# Fitting an antibody Fv to exosporium protein C

The site considered here on exosporium protein C from Paenibacillus poses a problem of mixed chemistry. Its strands and loops place prolines and aliphatic side chains among polar groups, so a binder must cover nonpolar surface while compensating any polar atoms it withdraws from water.

Target sequence: MVVNLLAATSSIPSRTAGGILPISVPITPQVAVLASANLTLPMDSPLDNRVELNATIGIAAIQNIPQVIFRLYRDGTPIFSSRQGLQNAAEQFYVIRLITADFNVPPGAHIYSLSVEVTGQNQPAAVAGPITLSALAFGPVSN

Starting antibody Fv: VH: QVQLKESGPGLVAPSQSLSITCTVSGFSLTDFTVNWVRQPPGKGLEWLGMINMEGNAAYNSALKSRLSISKDNSKSQVFLKMNSLHTDDTARYYCARDNLLAFAYWGQGTTLTVSS VL: DIQMTQSPASLSASVGETVTITCRASGNIYKQLAWYQQKQGKSPQLLVYYVNRLADGVPSRFSGSGSGTQYSLKINSLQPEDFGSYYCQHNYIAPYTFGGGTKLEIK

In silico complex, binder last:
């Protein structure tokens, strides 16, 4: 199927592991927003569209075996979530990829955001980078 | 159109309990976190707590022993309950929708006066 | 808990002037900072979020800046409707505390 690229955006708060001061992962229902990116679809965009999302997160277990939840949002509405168990000790550091699509996105300005939270007490985790978020919007070629 | 509206008793005696209802429209409580904020007369804004999409709540630690936040998704209502009221709890109480990065939509607020 | 220190507490300015309000966080809030305007007897209204992104319908004379612990709201070419109170807020980690407010009075 032939498609048009309607819009693209990225947010790269960190390109490197350990390149930022670690962000402590808060306990549910609190979240830490790791990245946000503006995506503006042209006003004539077809509603039959999709936005492909990619995120990369460097994260570490600090103590015990944390379970972390990553979420992606459009304009504050959750559109994707995942769980990741983290080991500490030698396998402490992880690079997590999140890949999904959002569909039928209205024309105009949107914000895609990435958050993290940890479940359970005394299960600390920290984000030390990298942190990337990108969004690519595609629509059908018009007649 | 996103709207939030608070309703409460207006005047309450000290040591009694408060119940304020936030009725929402234009969005589902399964999609957004709702926050509670209060403002004493002539003073600034104080965050009270929140309830997320799944019904998990968190509270301002200074008030946690007296606060309870719950919701009814089918009625589009969020409830704030506060026990053991003091005159210092006199304030305008707001609910606000959390758009993750900010509170973009606020109710008009409802005034609570705690007085003997 | 992260505390927000906002200054000045009050400010008088004439129409057409440019004013700046500052907000300092007691710890890094990773650009998760919003600004609200509150007119007398009304609810707060969002002006700026994620440091420098304008809410819908907010005039371009408003702008935000900052990173780490230091943030500012700038109002260019002040208009009569801009008088009121302004609050910063972080939304990084609960409690989502507000600054003490700035009352902007028009001369």
């Amino acid at each position: 199927m032939v498609v048009n690229l309607l819009a693209a955006t990225s947010s790269i708060p960190s390109r490197t592991a350990g390149g930022i001061l670690p962000i402590s992962v808060p306990i549910t229902p609190q979240v830490a927003v790791l990245a946000s990116a503006n995506l503006t679809l042209p006003m004539d965009s077809p509603l039959d569209n999709r936005v492909e999302l990619n995120a990369t997160i460097g994260i570490a277990a600090i103590q015990n075996i944390p379970q972390v939840i990553f979420r992606l949002y459009r304009d504050g509405t959750p559109i994707f979530s995942s769980r990741q168990g983290l080991q500490n000790a030698a396998e402490q550091f992880y690079v997590i990829r999140l890949i999904t699509a959002d569909f039928n996105v209205p024309p105009g300005a949107h914000i895609y955001s990435l958050s993290v939270e940890v479940t359970g007490q005394n299960q600390p985790a920290a984000v030390a980078g990298p942190i990337t978020l990108s969004a690519l919007a595609f629509g059908p070629v018009s007649n | 159109q996103v709207q939030l509206k608070e309703s409460g008793p207006g005047l309450v005696a000290p040591s009694q309990s408060l119940s304020i209802t936030c009725t929402v429209s234009g969005f589902s409580l399964t999609d957004f976190t709702v926050n509670w904020v209060r403002q004493p007369p002539g003073k600034g804004l104080e965050w009270l707590g929140m309830i997320n999409m799944e019904g998990n709540a968190a509270y301002n630690s200074a008030l946690k022993s007296r606060l309870s936040i719950s919701k009814d998704n089918s009625k589009s209502q969020v409830f704030l309950k506060m026990n053991s009221l003091h005159t210092d709890d006199t304030a305008r109480y707001y609910c606000a929708r959390d758009n993750l990065l900010a509170f973009a939509y606020w109710g008009q607020g409802t005034t609570l006066t705690v007085s003997s | 808990d992260i505390q927000m220190t906002q200054s000045p507490a009050s400010l008088s300015a004439s129409v057409g002037e440019t004013v700046t309000i500052t907000c300092r966080a007691s710890g890094n809030i990773y650009k998760q900072l919003a600004w609200y305007q509150q007119k007398q007897g009304k609810s707060p209204q969002l002006l700026v979020y994620y440091v420098n992104r304008l809410a819908d319908g907010v005039p371009s004379r408003f702008s935000g800046s900052g990173s780490g612990t230091q943030y500012s709201l700038k109002i260019n070419s002040l208009q009569p409707e801009d008088f009121g109170s302004y609050y910063c807020q972080h939304n990084y980690i609960a409690p989502y505390t507000f600054g003490g407010g700035t009352k902007l009075e028009i001369k």

Residues are numbered sequentially along each chain, without an antibody numbering scheme. All structures are predicted, and every reported effect rests on a computed assessment of the interface rather than a measurement.

## Heavy-chain L101F

Heavy-chain L101F, in CDR-H3, is strongly favored by the calculation over the starting design and becomes the current lead. Leucine lies against target Val33 and Ile111; phenylalanine keeps both and also reaches target Ser113. The larger ring plausibly covers this strand surface more fully, although contacts also change in other binder loops.

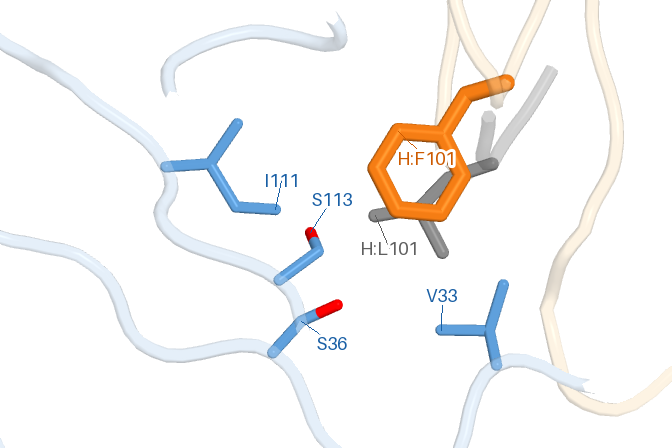
Heavy-chain L101F is shown with the old side chain in gray, the new one in orange, and target Val33, Ser36, Ile111 and Ser113 in blue. Dashes in these pictures mark polar contacts in a single prediction; the text follows the consensus of the predictions, so the two can differ.

## Heavy-chain A57T and light-chain A94G

The calculation favors heavy-chain A57T with light-chain A94G, and both are carried forward. Heavy-chain residue 57, in CDR-H2, only grazes target Pro29 in either form. In CDR-L3, glycine gives up alanine's packing on target Gln30 but keeps the backbone hydrogen bond to it. Light-chain Tyr30 and Gln32 gain hydrogen bonds to the target backbone at Pro22 and Val31, respectively. Removing the methyl group may let the light chain settle better, though neither mutation is tested alone.

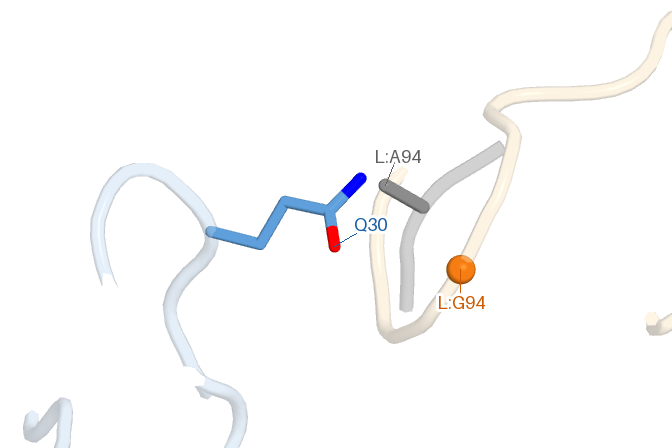
Light-chain A94G is shown beside target Gln30, with the old binder laid onto the new pose.

## Light-chain Y50L and R53N

Light-chain Y50L and R53N, both in CDR-L2, are favored together and join the current lead. Leucine preserves tyrosine's contact with target Val33, whereas the short asparagine loses arginine's hydrogen bond to target Asn38 and most of its contact with Ile111. Heavy-chain Leu100 moves from target Val33 and Tyr73 to Asp75 and Gly76. These mixed changes do not clearly explain the gain.

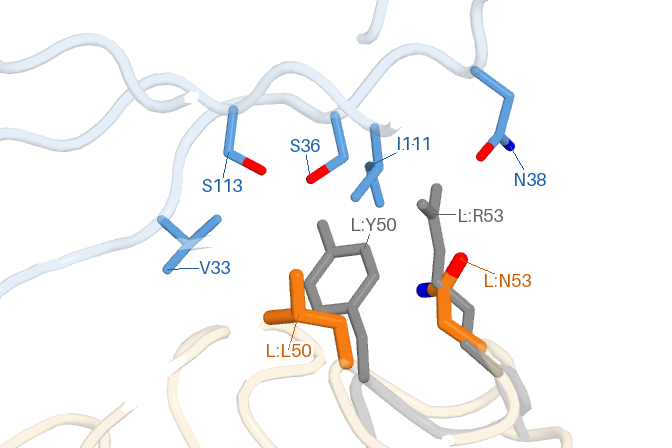
Light-chain Y50L and R53N appear with target Val33, Ser36, Asn38, Ile111 and Ser113.

## Light-chain N53H and G94T

The variant carrying light-chain N53H and G94T is strongly disfavored, so the current lead stands. Histidine restores a hydrogen bond to target Asn38 and packing on Ile111, and threonine adds a second hydrogen bond to target Gln30. The pose shifts, however, and heavy-chain contacts with target Val31, Asp75 and Pro78 disappear. A branched residue may fit poorly in place of glycine, but histidine could share the responsibility.

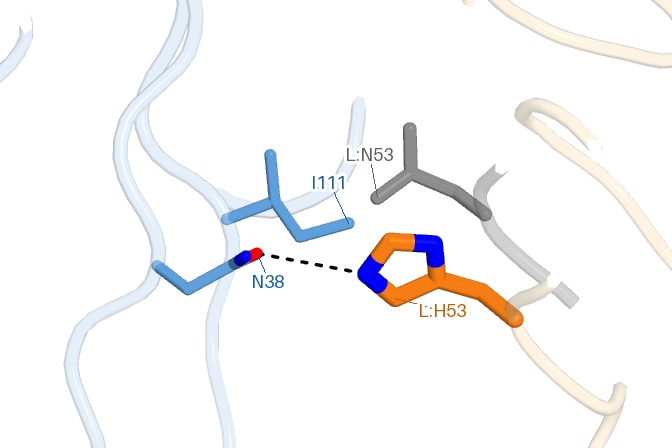
Light-chain N53H is drawn with target Asn38 and Ile111.

## Heavy-chain F101V and light-chain Y30N

Combining heavy-chain F101V with light-chain Y30N is favored by the calculation, and this variant becomes the current lead. Of the ring's contacts with target Val31, Val33, Tyr73 and Ser113, valine retains only Val33, while neighboring heavy-chain Leu100 returns to target Val33 and Tyr73. In CDR-L1, asparagine trades tyrosine's contacts with target Pro22 and Ile23 for a hydrogen bond to the Val33 backbone. That bond and the repacking may offset the lost ring; whether valine itself improves on phenylalanine is unresolved.

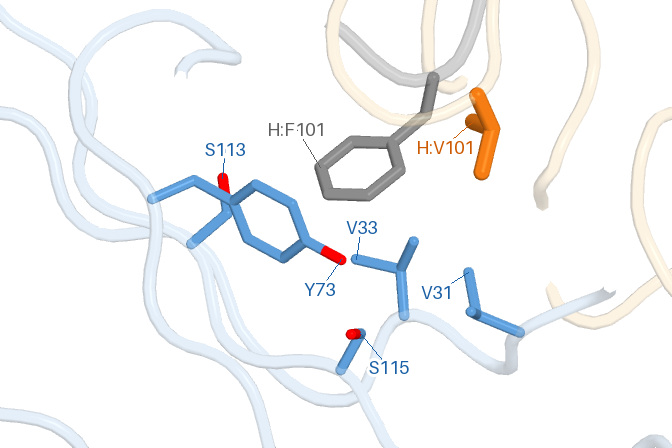
Heavy-chain F101V is shown among target Val31, Val33, Tyr73, Ser113 and Ser115.

## Heavy-chain N52L and light-chain Y92Q

The calculation strongly disfavors heavy-chain N52L with light-chain Y92Q, and neither is kept. In the current lead, heavy-chain Asn52 rests on target Pro29, while light-chain Tyr92 contacts target Pro26 and Ala32 and hydrogen-bonds to the Ser24 backbone. The variant cannot be placed reliably on the target, so its contacts are unknown. Loss of the aromatic ring is one possible cause.

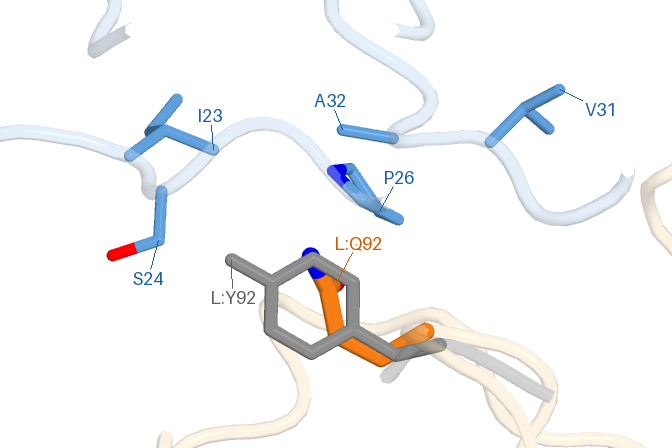
Light-chain Y92Q is laid onto the earlier design's pose near target Ile23, Ser24, Pro26, Val31 and Ala32.

## Heavy-chain M53F and light-chain Y92L

Heavy-chain M53F with light-chain Y92L is strongly disfavored and is set aside. Phenylalanine packs against target Arg71, Tyr73 and Pro78, where methionine makes little contact. Leucine, however, loses tyrosine's bond to target Ser24 and its packing on Pro26, and merely brushes target residues 31 to 33. The added CDR-H2 packing apparently cannot make up for this loss.

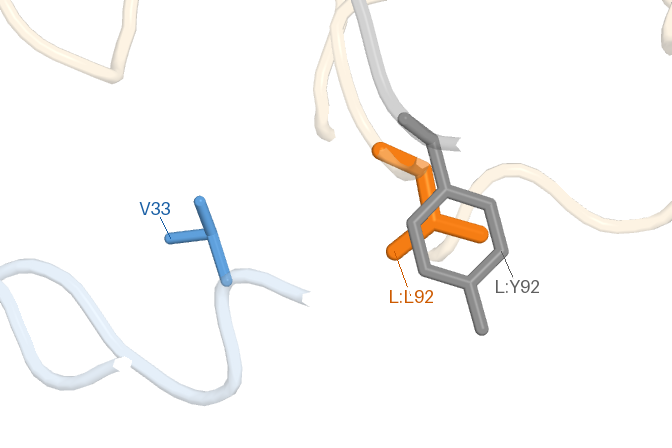
Light-chain Y92L appears with target Val33, with the old binder superimposed on the new pose.

## Heavy-chain N56I and T57I

Heavy-chain N56I and T57I together leave the calculated result essentially unchanged and are not adopted. Heavy-chain Ile56 keeps asparagine's contact with target Thr28 but loses Pro29, which heavy-chain residue 57 still scarcely reaches. Extra hydrophobicity seems to offer little at this edge of CDR-H2.

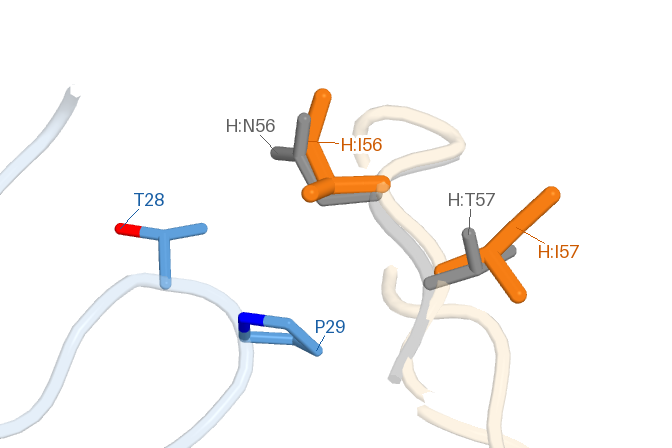
Heavy-chain N56I and T57I are drawn beside target Thr28 and Pro29.

## Heavy-chain F32M and light-chain I93L

The calculation is indifferent to heavy-chain F32M with light-chain I93L, and the current lead remains. In CDR-H1, methionine keeps phenylalanine's contact with target Thr77 and adds Pro78, while heavy-chain Asn99 loses its packing on target Gly76. In CDR-L3, leucine covers target Pro26 as isoleucine does. Both positions appear to accept another nonpolar side chain.

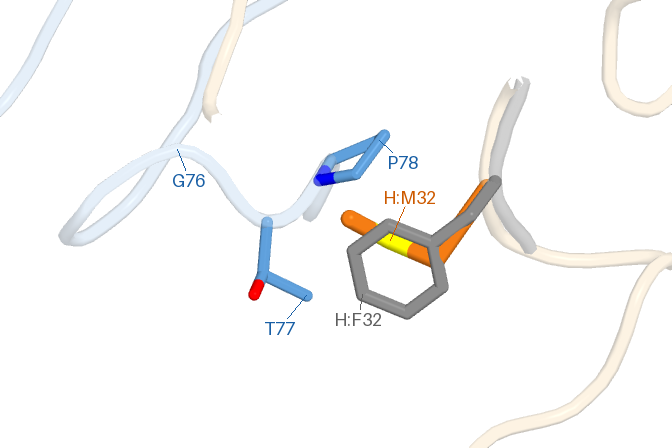
Heavy-chain F32M is shown with target Gly76, Thr77 and Pro78.

## Heavy-chain D31N and E54S

Heavy-chain D31N with E54S is neither favored nor disfavored, and is not retained. Heavy-chain residue 31 stays at the fringe of target Pro78. Serine loses glutamate's salt bridge to target Arg71 and finds no stable partner. The ion pair may contribute little overall, as is common when desolvation offsets the attraction between charges.

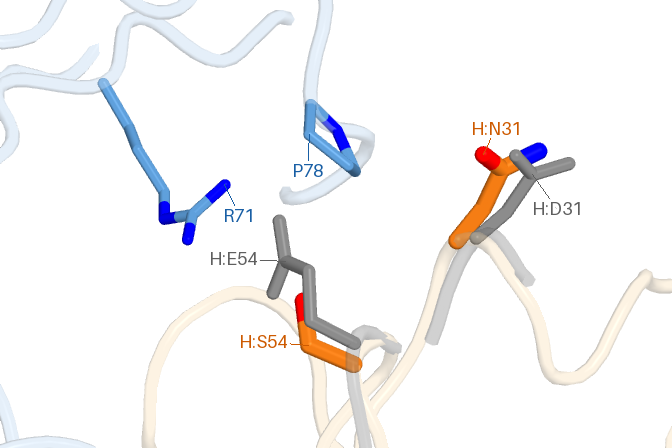
Heavy-chain D31N and E54S appear with target Arg71 and Pro78.

## Heavy-chain N99Q and light-chain Y92L

Pairing heavy-chain N99Q with light-chain Y92L is disfavored by the calculation, and the pair is dropped. In CDR-H3, glutamine reproduces asparagine's hydrogen bond to the target Asp75 backbone and its contact with Gly76. Leucine keeps target Ala32 but loses Ser24 and Pro26, making removal of the tyrosine the likelier cause.

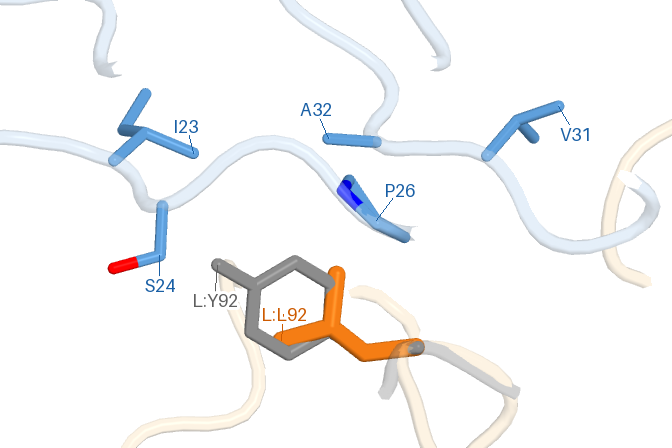
Light-chain Y92L is drawn among target Ile23, Ser24, Pro26, Val31 and Ala32.

## Light-chain Y49F

The framework mutation light-chain Y49F makes no appreciable difference to the calculation and is left out. Phenylalanine packs against target Ile111, which tyrosine only skims. Neither the hydroxyl nor the closer contact appears to matter much.

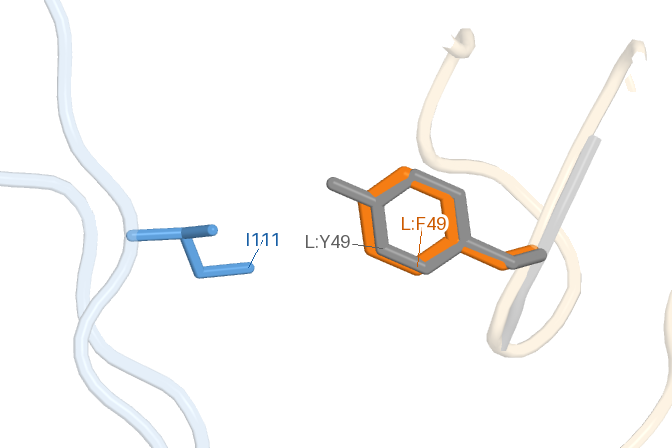
Light-chain Y49F is shown beside target Ile111.

## Heavy-chain T57Y

Heavy-chain T57Y comes out about level with the current lead, which stays in place. Tyrosine, like threonine, makes only glancing contact with target Pro29, suggesting that the added bulk lies largely outside the interface.

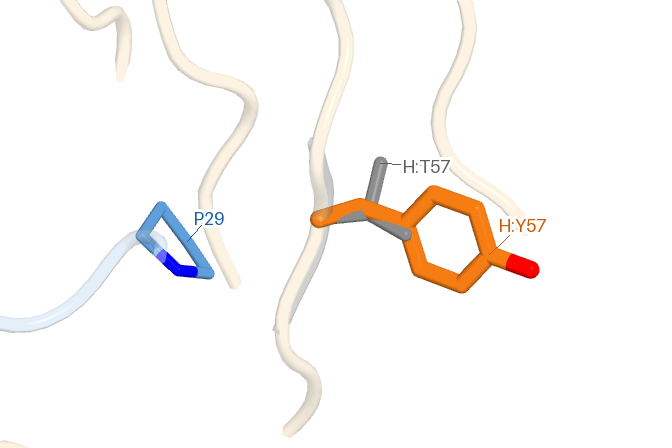
Heavy-chain T57Y is drawn with target Pro29.

## Heavy-chain N52R and light-chain G94L

Heavy-chain N52R with light-chain G94L is strongly disfavored and is discarded. Arginine still contacts target Pro29, but heavy-chain Met50 no longer does, and the salt bridge to target Arg71 breaks. Leucine packs against target Gln30 without glycine's backbone hydrogen bond. Since the salt bridge seems dispensable in the E54S variant, crowding around target Pro29 and Gln30, from either mutation, is the more plausible explanation.

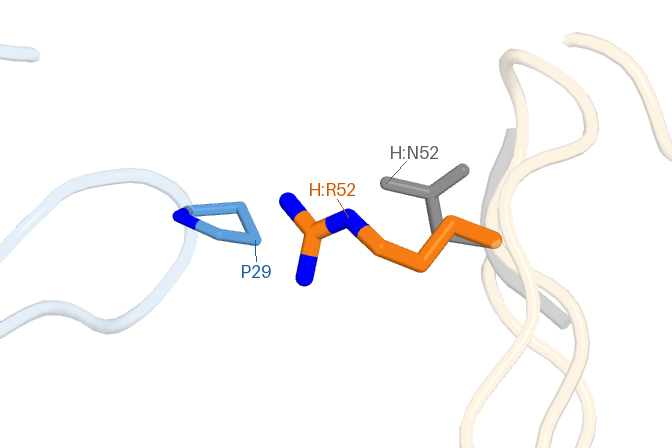
Heavy-chain N52R appears beside target Pro29, with the old binder laid onto the new pose.

## Light-chain G94R

The calculation strongly disfavors light-chain G94R, so glycine stays. Arginine hydrogen-bonds to target Gln30 and the Ile27 backbone, and packs against Gln30. Yet glycine's backbone hydrogen bond is lost, as are the contact of light-chain Ile93 with target Pro26 and the backbone bond between heavy-chain Leu100 and target Gly76. This single mutation suggests that bulk here unseats both chains, consistent with the threonine and leucine variants.

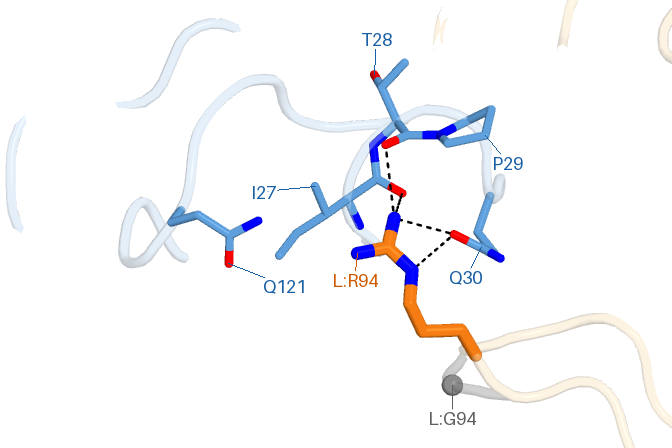
Light-chain G94R is shown with target Ile27, Thr28, Pro29, Gln30 and Gln121.

## Light-chain Q32L

Light-chain Q32L, in CDR-L1, is strongly disfavored by the calculation and is not kept. Glutamine hydrogen-bonds to the target backbone at Val31 and Val33 while lying against Ala32 and Val33. Leucine retains only the Val33 packing, and CDR-H3 contacts with target Gly76 also disappear. Because the two side chains are similar in size, the penalty probably reflects loss of the amide, which can both donate and accept hydrogen bonds.

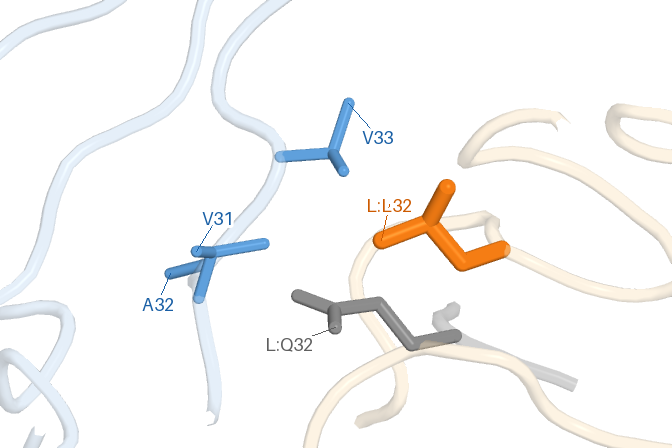
Light-chain Q32L is drawn beside target Val31, Ala32 and Val33.

## Heavy-chain F32Y and light-chain Y92I

Heavy-chain F32Y with light-chain Y92I is strongly disfavored, leaving the current lead unchanged. The new heavy-chain tyrosine hydrogen-bonds to target Thr77 in place of phenylalanine's packing. Isoleucine forms a backbone bond with target Val33 but forfeits light-chain Tyr92's contacts with target Ser24, Pro26 and Ala32. The pose shifts, and CDR-H2 loses contacts with target Thr28 and Pro29. Every variant lacking light-chain Tyr92 is disfavored, which implicates that residue, although it is never mutated alone.

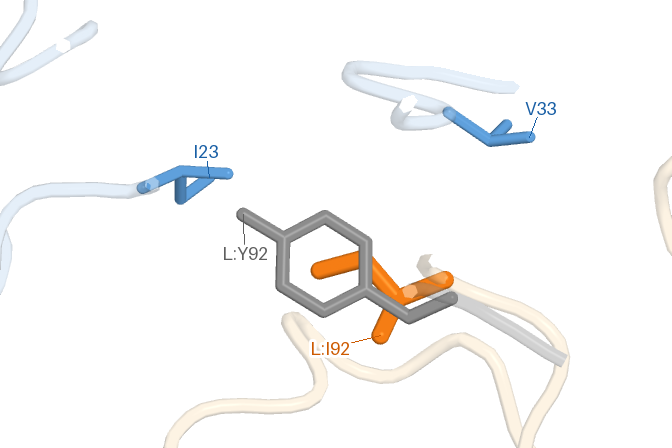
Light-chain Y92I appears with target Ile23 and Val33, with the old binder superimposed on the new pose.

## The resulting design and the preferences of the site

The best design overall is the variant that introduces heavy-chain F101V and light-chain Y30N. Relative to the start, it carries heavy-chain A57T and L101V and light-chain Y30N, Y50L, R53N and A94G. The calculation strongly favors it over the starting design and models its interface with confidence.

Final sequence: VH: QVQLKESGPGLVAPSQSLSITCTVSGFSLTDFTVNWVRQPPGKGLEWLGMINMEGNTAYNSALKSRLSISKDNSKSQVFLKMNSLHTDDTARYYCARDNLVAFAYWGQGTTLTVSS VL: DIQMTQSPASLSASVGETVTITCRASGNINKQLAWYQQKQGKSPQLLVYLVNNLADGVPSRFSGSGSGTQYSLKINSLQPEDFGSYYCQHNYIGPYTFGGGTKLEIK

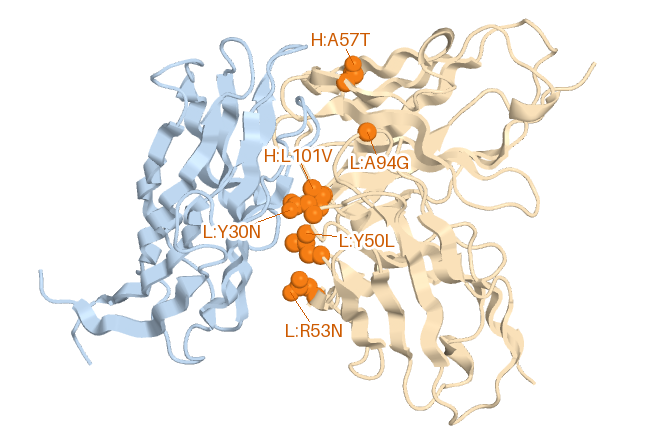
The final complex is shown with the target in pale blue, the binder in pale orange, and side chains that differ from the start as orange spheres.

The predictions favor a binder that pairs with the target's backbone while covering its nonpolar side chains. Three light-chain positions stand out: the amide of Gln32 for the backbone of target Val31 and Val33, the minimal Gly94 beside target Gln30, and, on less direct evidence, the ring and hydroxyl of Tyr92 for target Pro26, Ala32 and Ser24. Light-chain Asn30 adds another bond to the target backbone.

Around target Val33, the favored design places hydrophobic heavy-chain Leu100 and Val101 and light-chain Leu50. At heavy-chain position 101, phenylalanine is preferred to leucine, and valine serves well when accompanied by light-chain Asn30. CDR-H3 also hydrogen-bonds to the target backbone at Asp75 and Gly76, while CDR-H2 covers target Pro29.

The substitutions tried at heavy-chain positions 31, 54 and 56 and light-chain positions 49 and 93 offer little predicted benefit, as does further bulk at heavy-chain position 57. The predictions argue against enlarging light-chain Gly94, making light-chain Gln32 nonpolar, or replacing light-chain Tyr92, even when the new residue forms contacts of its own.